# Side-chain choices for a minibinder against dolichol kinase

The target was a protein from Alphaproteobacteria annotated as dolichol kinase, possibly a single domain of it. The site combined a helical surface with an adjoining loop that offered serines, an arginine and exposed backbone groups.

Target sequence: MATQALNVTNPDFKTKNGISAADRKKIAEALGVVLADTYMLFIKTQGVHWNVTGPTFMGVHTLTEEQYENMYQAIDGLAERIRALGHKAPASYTKYGELSSIRDKDEVQTVQQMLDMLIADHETAVLNMRAATEWCEAKNDYVTADMLTARMSWHEQAVWMLKSMASN

Starting binder, 64 residues: SKLEEILKFVADNIDNKQKFLDKLIENLTDEELEAIKKFGEENKDDPLIVLFVVGVISDYERLQ

Structure prediction before any mutation:
């Protein structure tokens, strides 16, 4: 008799975690946006890490490396939560660009413009995470809400660090 | 109307924010922004709409 392992045409899978199928789908969609924002910001942070020059080079270079490494680690957790809710994670460059609220632009030239861009993008990501957290709590998805709260905390700290480098 | 066109464009492109951000945000009026906010409120059970609207508001405010 054929085993369940041979049924490879089912890309989503069922889960019974006390959250309805309709709510799990909506939470997974919200997480898809958060994942896309995190990927976009990861790439843009790497770009600043590579391209920064001038007297603040070592500080910005080091800080942005630490920041993109954090986001790289977080991406896997976000995607795997989508899987745990029973849905495929978005997994293409094009899809991330389509879902994200973070502008797909790299026209910055000065260190100040680079830092301002990253600050604005972190703040956008936090706003999306906050709205997604409210959704998760309303649907009793406390696991996802906890993950997003931790991400918001890290991004708010990242903003403080970037603003401190920007010398306002 | 232009307002109905903007709301239809938002609804039709809810899963592709870059299209809206590239095409419309720089010319968006305050009246149109308020209509987009109301669209988000009317569709608060759809997280793709809610998060789309959050992103639009964030970008609009930065261009001020």
């Amino acid at each position: 008799m054929a085993t369940q392992a041979l049924n490879v045409t089912n890309p989503d899978f069922k889960t019974k975690n006390g959250i309805s199928a309709a709510d799990r789908k909506k939470i997974a969609e919200a997480l898809g946006v958060v994942l896309a924002d995190t990927y976009m910001l990861f790439i843009k942070t790497q770009g600043v890490h590579w391209n920064v020059t001038g007297p603040t080079f070592m500080g910005v270079h080091t800080l942005t490396e630490e920041q993109y490494e954090n986001m790289y680690q977080a991406i896997d957790g976000l995607a795997e939560r989508i899987r745990a809710l029973g849905h495929k994670a978005p997994a293409s460059y094009t899809k991330y660009g389509e879902l994200s609220s973070i502008r797909d632009k790299d026209e910055v030239q000065t260190v100040q413009q680079m830092l301002d861009m990253l600050i604005a993008d972190h703040e956008t990501a936090v706003l999306n995470m906050r709205a997604a957290t409210e959704w998760c709590e309303a649907k009793n998805d406390y696991v996802t809400a906890d993950m997003l709260t931790a991400r918001m905390s890290w991004h708010e700290q990242a903003v403080w660090m970037l603003k401190s480098m920007a010398s306002n | 109307s232009k307002l109905e066109e903007i709301l239809k464009f938002v609804a039709d492109n809810i899963d592709n924010k870059q299209k809206f951000l590239d095409k419309l945000i720089e010319n968006l009026t305050d009246e149109e922004l308020e209509a987009i906010k109301k669209f988000g409120e009317e569709n608060k059970d759809d997280p793709l709409i809610v998060l789309f609207v959050v992103g639009v508001i964030s970008d609009y405010e930065r261009l001020q």

Every structure and every effect on binding here is a model's prediction, presumably sensible but never measured.

In the starting design, the binder's helix 2 lay along the target loop around S101 and R103. Binder helix 4 crossed the target's helices, from K26 and W135 at one end to A120 and T124 at the other. Each step mutated the best design so far, and all mutations refer to the binder.

## 1. V54T+S58T

V54T+S58T ranked lower than the starting design. On binder helix 4, V54 had rested against target L127 and N128, while S58 had hydrogen-bonded to target T124. The variant could not be placed reliably, so neither threonine could be singled out, and the starting design stayed.

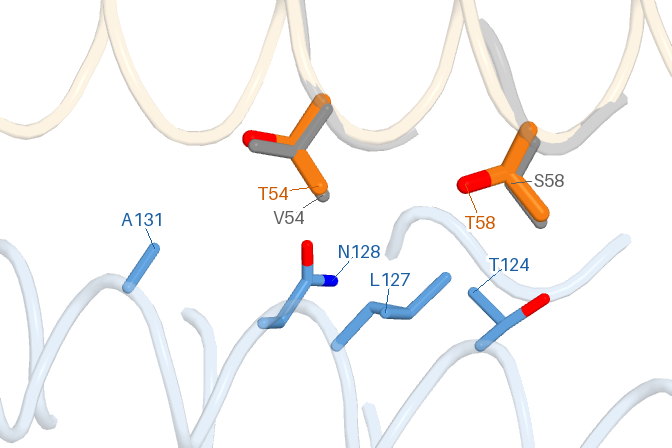
V54T+S58T near target T124, L127 and N128, with old side chains in gray, new ones in orange and target residues in blue. Each close-up shows one of several predicted models, with close polar atoms joined by dashes; the description keeps to bonds found in a majority of the models.

## 2. Q18K+K44W

Q18K+K44W ranked better, and both mutations were carried forward. On binder helix 2, Q18 had hydrogen-bonded to the backbone of target G97, S100, I102 and D104. Lysine traded those bonds for a salt bridge with target D104.

In a binder loop, W44 kept the backbone hydrogen bond to target W135, although its neighbor D45 stopped leaning on that residue. The new charge pair may have helped, but the mutations were not tested separately.

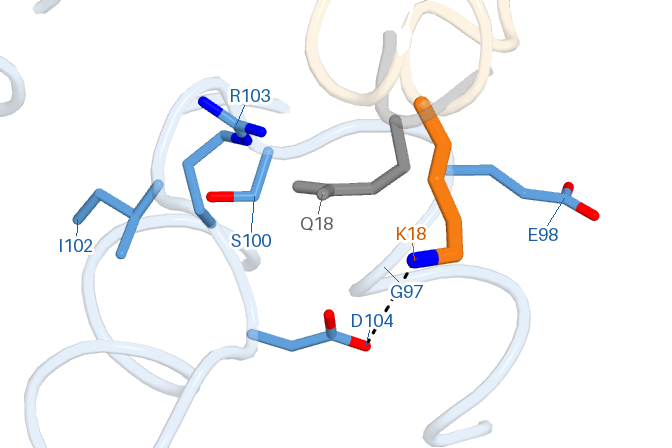
Q18K beside target G97, S100, I102 and D104.

## 3. N16Y+L21Q

The pair N16Y+L21Q was computed to be unfavorable. Binder loop residue N16 had touched target E98, and L21 on helix 2 had sat against target S101, with a backbone hydrogen bond to target R103. No dependable pose emerged afterward. Extra bulk at 16 or added polarity at 21 could have been responsible.

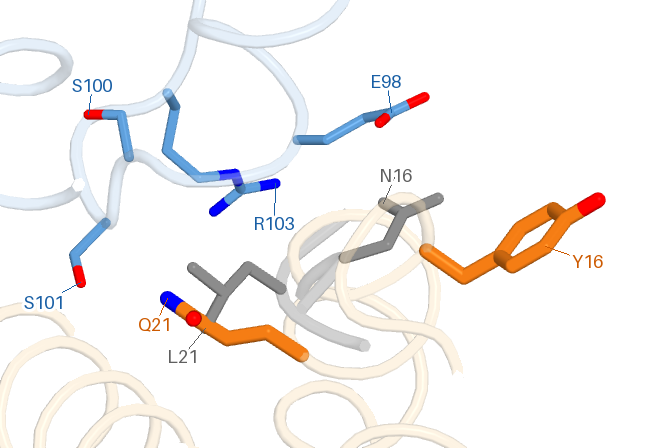
N16Y+L21Q laid onto the earlier design's pose, near target E98, S101 and R103.

## 4. S58T+D59Q

With S58T+D59Q the design ranked far higher and became the best design so far. On helix 4, binder position 58 exchanged its hydrogen bond to target T124 for packing against target T124 and L127, a plausible use of threonine's extra methyl group.

Binder position 59 gave up a salt bridge with target R103 and hydrogen-bonded to the backbone of target S101. Glutamine reaches farther than aspartate and can donate hydrogen bonds, which may suit this loop. Binder R62 also lost a bond to the backbone of target A120. This step alone could not divide the credit.

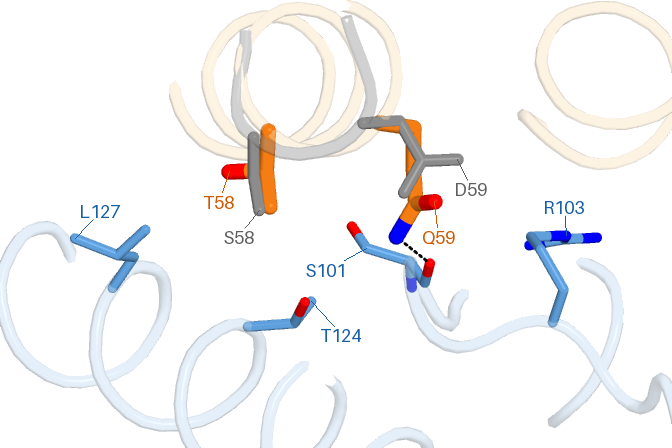
S58T+D59Q with target S101, R103, T124 and L127.

## 5. L21R

L21R made the design far less likely to bind, by the model. The leucine had nestled against target S101 and R103, whereas the arginine variant had no trustworthy placement. Leucine can cover the nonpolar stem of an arginine, and a second positive charge there would probably be repelled.

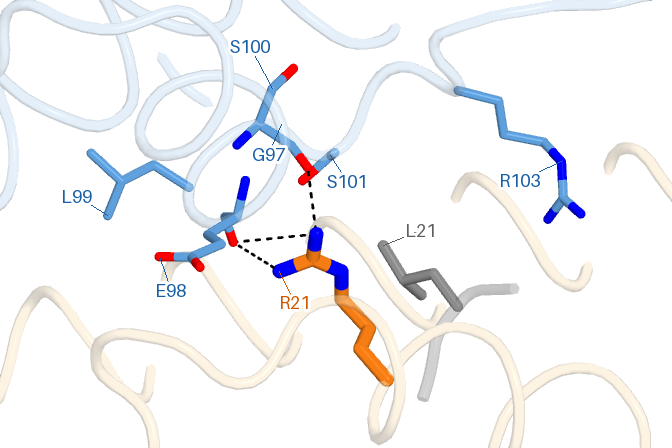
L21R facing target S100, S101 and R103.

## 6. K18L+L48I

K18L+L48I ranked far worse. By this point binder K18 was resting against target G97, and L48 on helix 4 against target E29. The model could not settle on an arrangement for the variant. Losing the charge at 18 or branching closer to the backbone at 48 might have mattered, but the contacts did not say which.

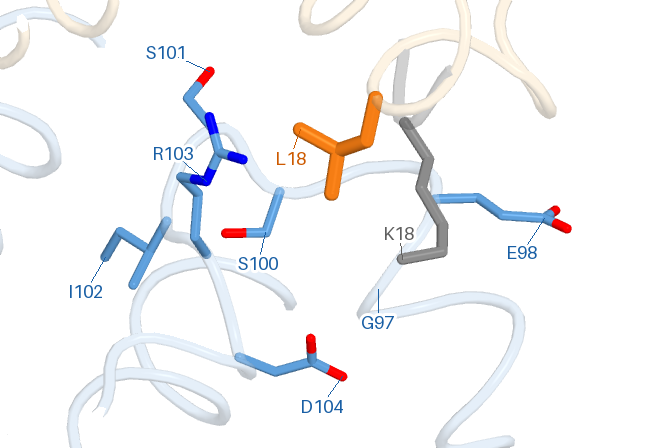
K18L near target G97, R103 and D104.

## 7. L21F+R62P

L21F+R62P was predicted to diminish binding greatly. Phenylalanine kept leucine's contacts with target S101 and R103. On binder helix 4, R62 had touched target A120, paired with target D121 and hydrogen-bonded to target T124, while proline held no lasting contact.

Binder D22 also lost its salt bridge to target R103, which binder Q59 now touched. Proline seemed the likelier culprit, since it also disrupts helices, though the larger ring at 21 may have contributed.

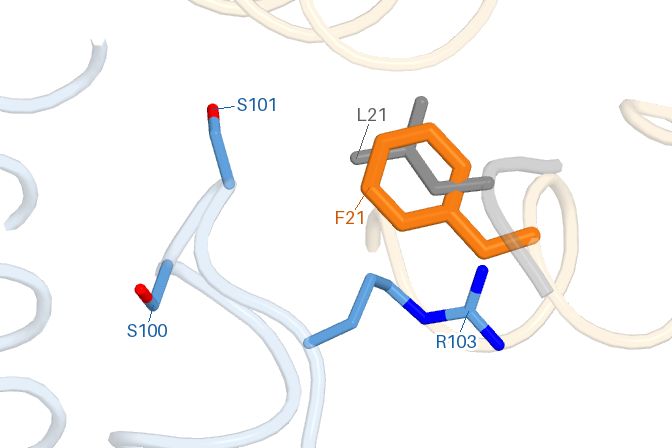
L21F alongside target S100, S101 and R103.

## 8. L21R+Q59D

The combination L21R+Q59D ranked far lower. Binder L21 had lain against target S101 and R103, and binder Q59 had bonded to the backbone of target S101. With both replaced, the pose was uncertain. L21R had already done badly alone, so this revealed little about position 59.

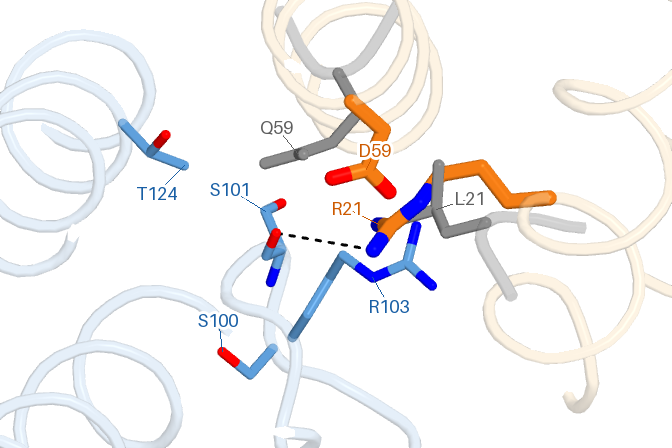
L21R+Q59D with target S101, R103 and T124.

## 9. D22W

D22W was computed to be strongly unfavorable. On binder helix 2, the aspartate's salt bridge with target R103 gave way to tryptophan lying across target S101, I102 and R103. Binder K18 gained a backbone hydrogen bond with target G97 and binder Q59 a hydrogen bond to target T124, while binder L21 lost touch with target S101.

The added contacts apparently could not make up for the lost charge pair and the disturbed leucine.

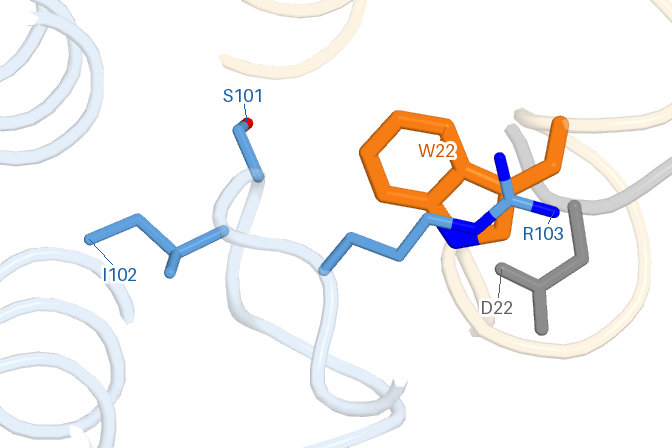
D22W against target S101, I102 and R103.

## 10. D22H+L48F

D22H+L48F ranked far below the best design so far. Binder D22 had paired with target R103 and binder L48 had met target E29, but the variant's contacts could not be read reliably. Histidine cannot supply a negative charge, which fitted the previous step, although the phenylalanine may have carried its own cost.

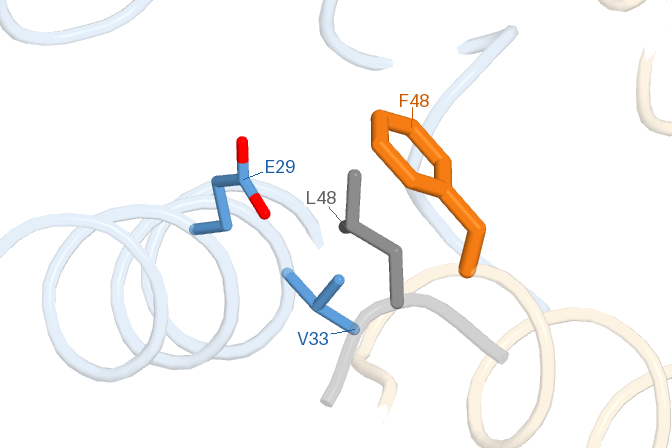
L48F near target E29 and V33.

## 11. K17L

The single mutation K17L was predicted to diminish binding sharply. On binder helix 2, K17 had shared a backbone-to-backbone hydrogen bond with target E98. It had also bonded to target S101 and the backbone of target L99, while lying along target L99 and S100.

The leucine variant found no convincing pose. Its shorter side chain cannot donate hydrogen bonds, so it probably could not hold this polar stretch.

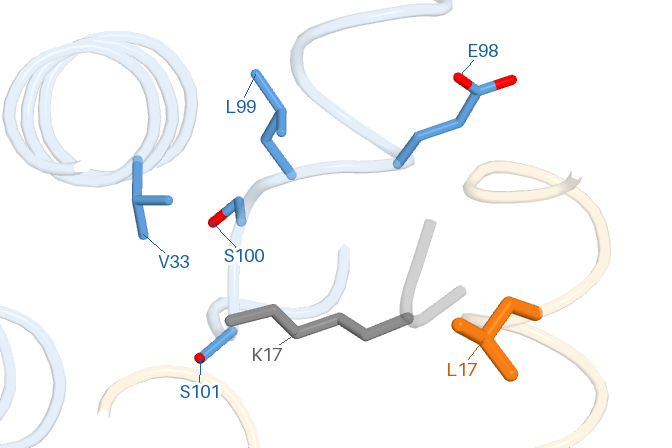
K17L laid onto the earlier design's pose, with target E98, L99, S100 and S101.

## 12. K17Q+G55N

K17Q+G55N ranked far worse. Binder K17 had gripped target E98 through S101, whereas G55 on helix 4 had only grazed target S101 and N128. The variant's placement was unresolved. Glutamine lacks lysine's reach and charge, and asparagine may have crowded the space beside the glycine, but neither effect was isolated.

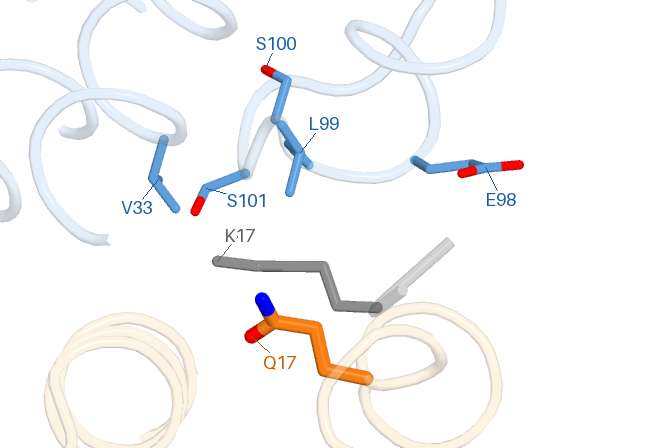
K17Q among target E98, L99, S100 and S101.

## 13. L21D+L48F

By the model, L21D+L48F was much less likely to bind. The two leucines had contacted target S101 and R103, and target E29, respectively, and no credible pose remained without them. Aspartate might seem a natural partner for target R103, but any attraction was apparently outweighed by lost nonpolar contact, the ring at binder position 48, or both.

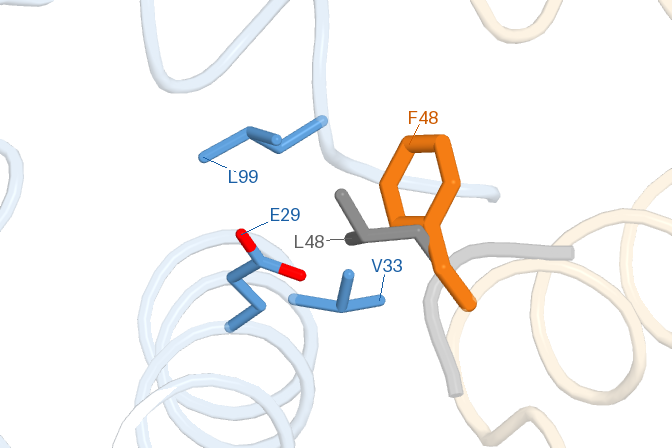
L48F with target E29, V33 and L99.

## 14. V54E

V54E ranked higher and was carried forward. Valine had touched target L127 and N128, and glutamate kept only the contact with L127. No new salt bridge appeared, so the contacts did not explain the gain. Possibly glutamate's methylene groups supplied enough packing while its charged tip stayed in water.

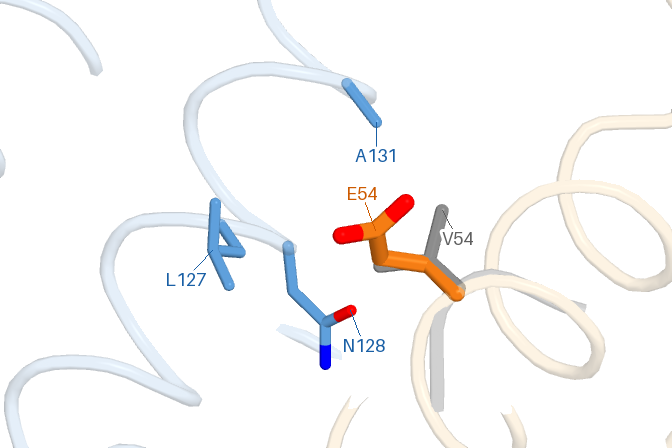
V54E beside target L127, N128 and A131.

## 15. Q59D

Q59D, a return to the starting residue, was computed to be highly unfavorable. Glutamine had hydrogen-bonded to the backbone of target S101, and with aspartate the binder could no longer be positioned with confidence.

Because binder T58 remained, this isolated position 59. It suggested that glutamine had mattered in step 4, and that its backbone bond was worth more than the original salt bridge to target R103.

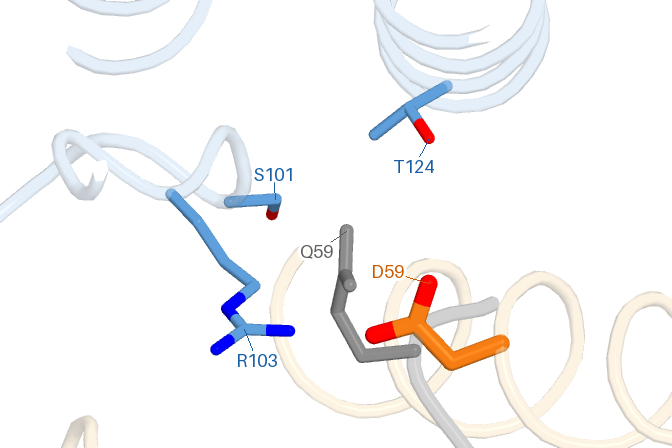
Q59D near target S101, R103 and T124.

## 16. K17W+P47G

K17W+P47G ranked much lower. Binder K17 had bonded along target E98 through S101, and P47, at the start of helix 4, had fitted against target K26, A30 and W135. The model gave no firm pose for the variant. Tryptophan probably could not reproduce lysine's bonds, and glycine removed both a packing surface and backbone rigidity, so either could have hurt.

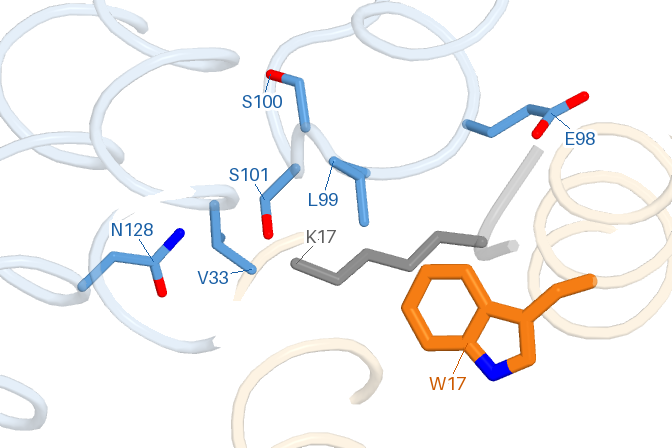
K17W laid onto the earlier design's pose, near target V33, E98, L99 and S101.

## 17. D22Q+R62Y

D22Q+R62Y was predicted to diminish binding by a wide margin. Binder Q22 lost the salt bridge to target R103 and kept no regular contact. Binder Y62 still touched target A120 but lacked arginine's charge pair with target D121.

Elsewhere, binder E26 paired with target R103, binder T58 gained contact with target L127, and binder Q59 moved its hydrogen bond from the target's S101 backbone to T124. These substitutes apparently did not compensate.

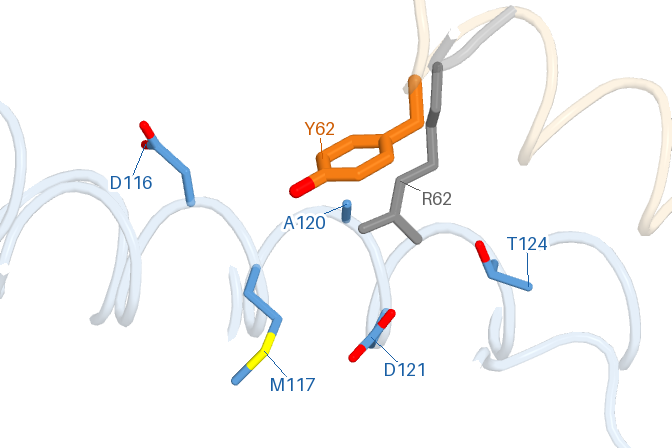
R62Y with target A120, D121 and T124.

## 18. L21R

L21R, now tried in the design carrying E54, again ranked far worse. Leucine's fit against target S101 and R103 was replaced by an uncertain pose, consistent with arginine being too large or too positive for that spot.

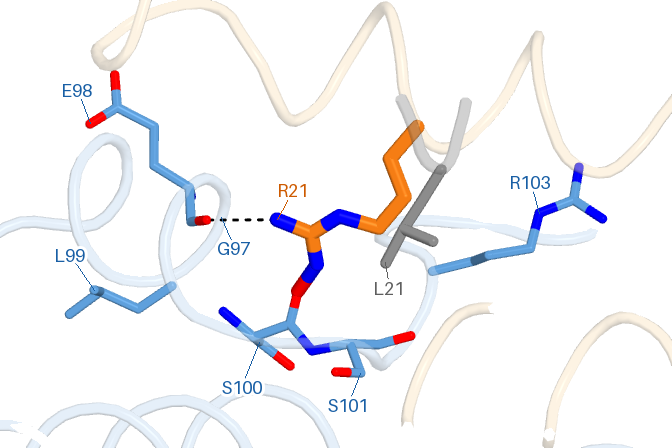
L21R beside target G97 through S101 and R103.

## 19. N16Y+Q59L

N16Y+Q59L left the design far less likely to bind, by the model. Binder N16 had met target E98, and binder Q59 had bonded to the backbone of target S101. The variant had no reliable placement. Leucine's side chain cannot form that bond, but N16Y had also been part of an unfavorable pair, so the blame could be shared.

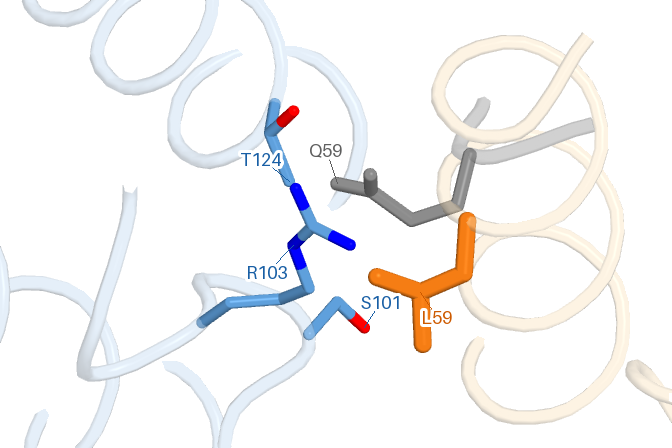
Q59L near target S101, R103 and T124.

## The best design and what the target wants

The best design overall came from step 14 and carried Q18K+K44W+V54E+S58T+D59Q. It ranked far better than the start, and its interface was predicted with confidence.

Final sequence: SKLEEILKFVADNIDNKKKFLDKLIENLTDEELEAIKKFGEENWDDPLIVLFVEGVITQYERLQ

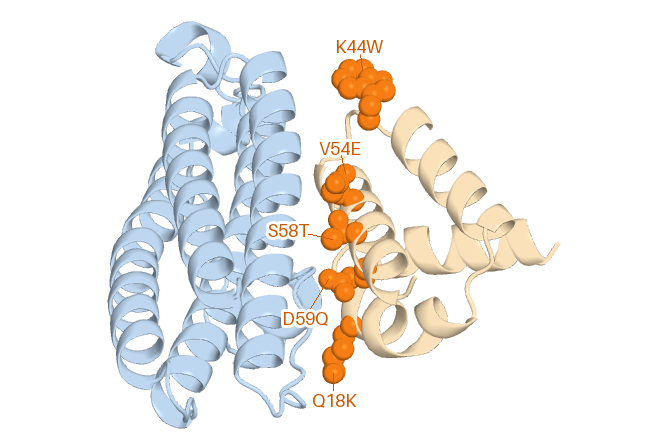
The whole final complex, with the target in pale blue, the binder in pale orange and side chains that differ from the start as orange spheres.

The predictions most clearly favored a close chemical match to the target loop. That meant a long hydrogen-bond donor, K17, along target E98 through S101, and a moderate nonpolar side chain, L21, against target S101 and R103. It also meant an acid, D22, paired with target R103, and an amide, Q59, reaching the backbone of target S101. Each of these binder positions had a single mutation that ranked far lower.

On the target's helices, the favored design placed binder P47 and L51 over the patch around target A30, binder L48 against target E29, and binder T58 against target T124. Around them, binder R62 paired with target D121, binder D15 with target K95, and binder D45 with target K26 and K139. Support for these was weaker, since they were mutated only in pairs or not at all. At binder position 54, glutamate was preferred to valine.

The predictions argued against arginine at binder position 21, aspartate at 59, and removing the charge at 17 or 22. Less directly, they also disfavored replacing binder R62 or L48. Extra contact from a bulky aromatic did not repay the loss of a well-placed salt bridge.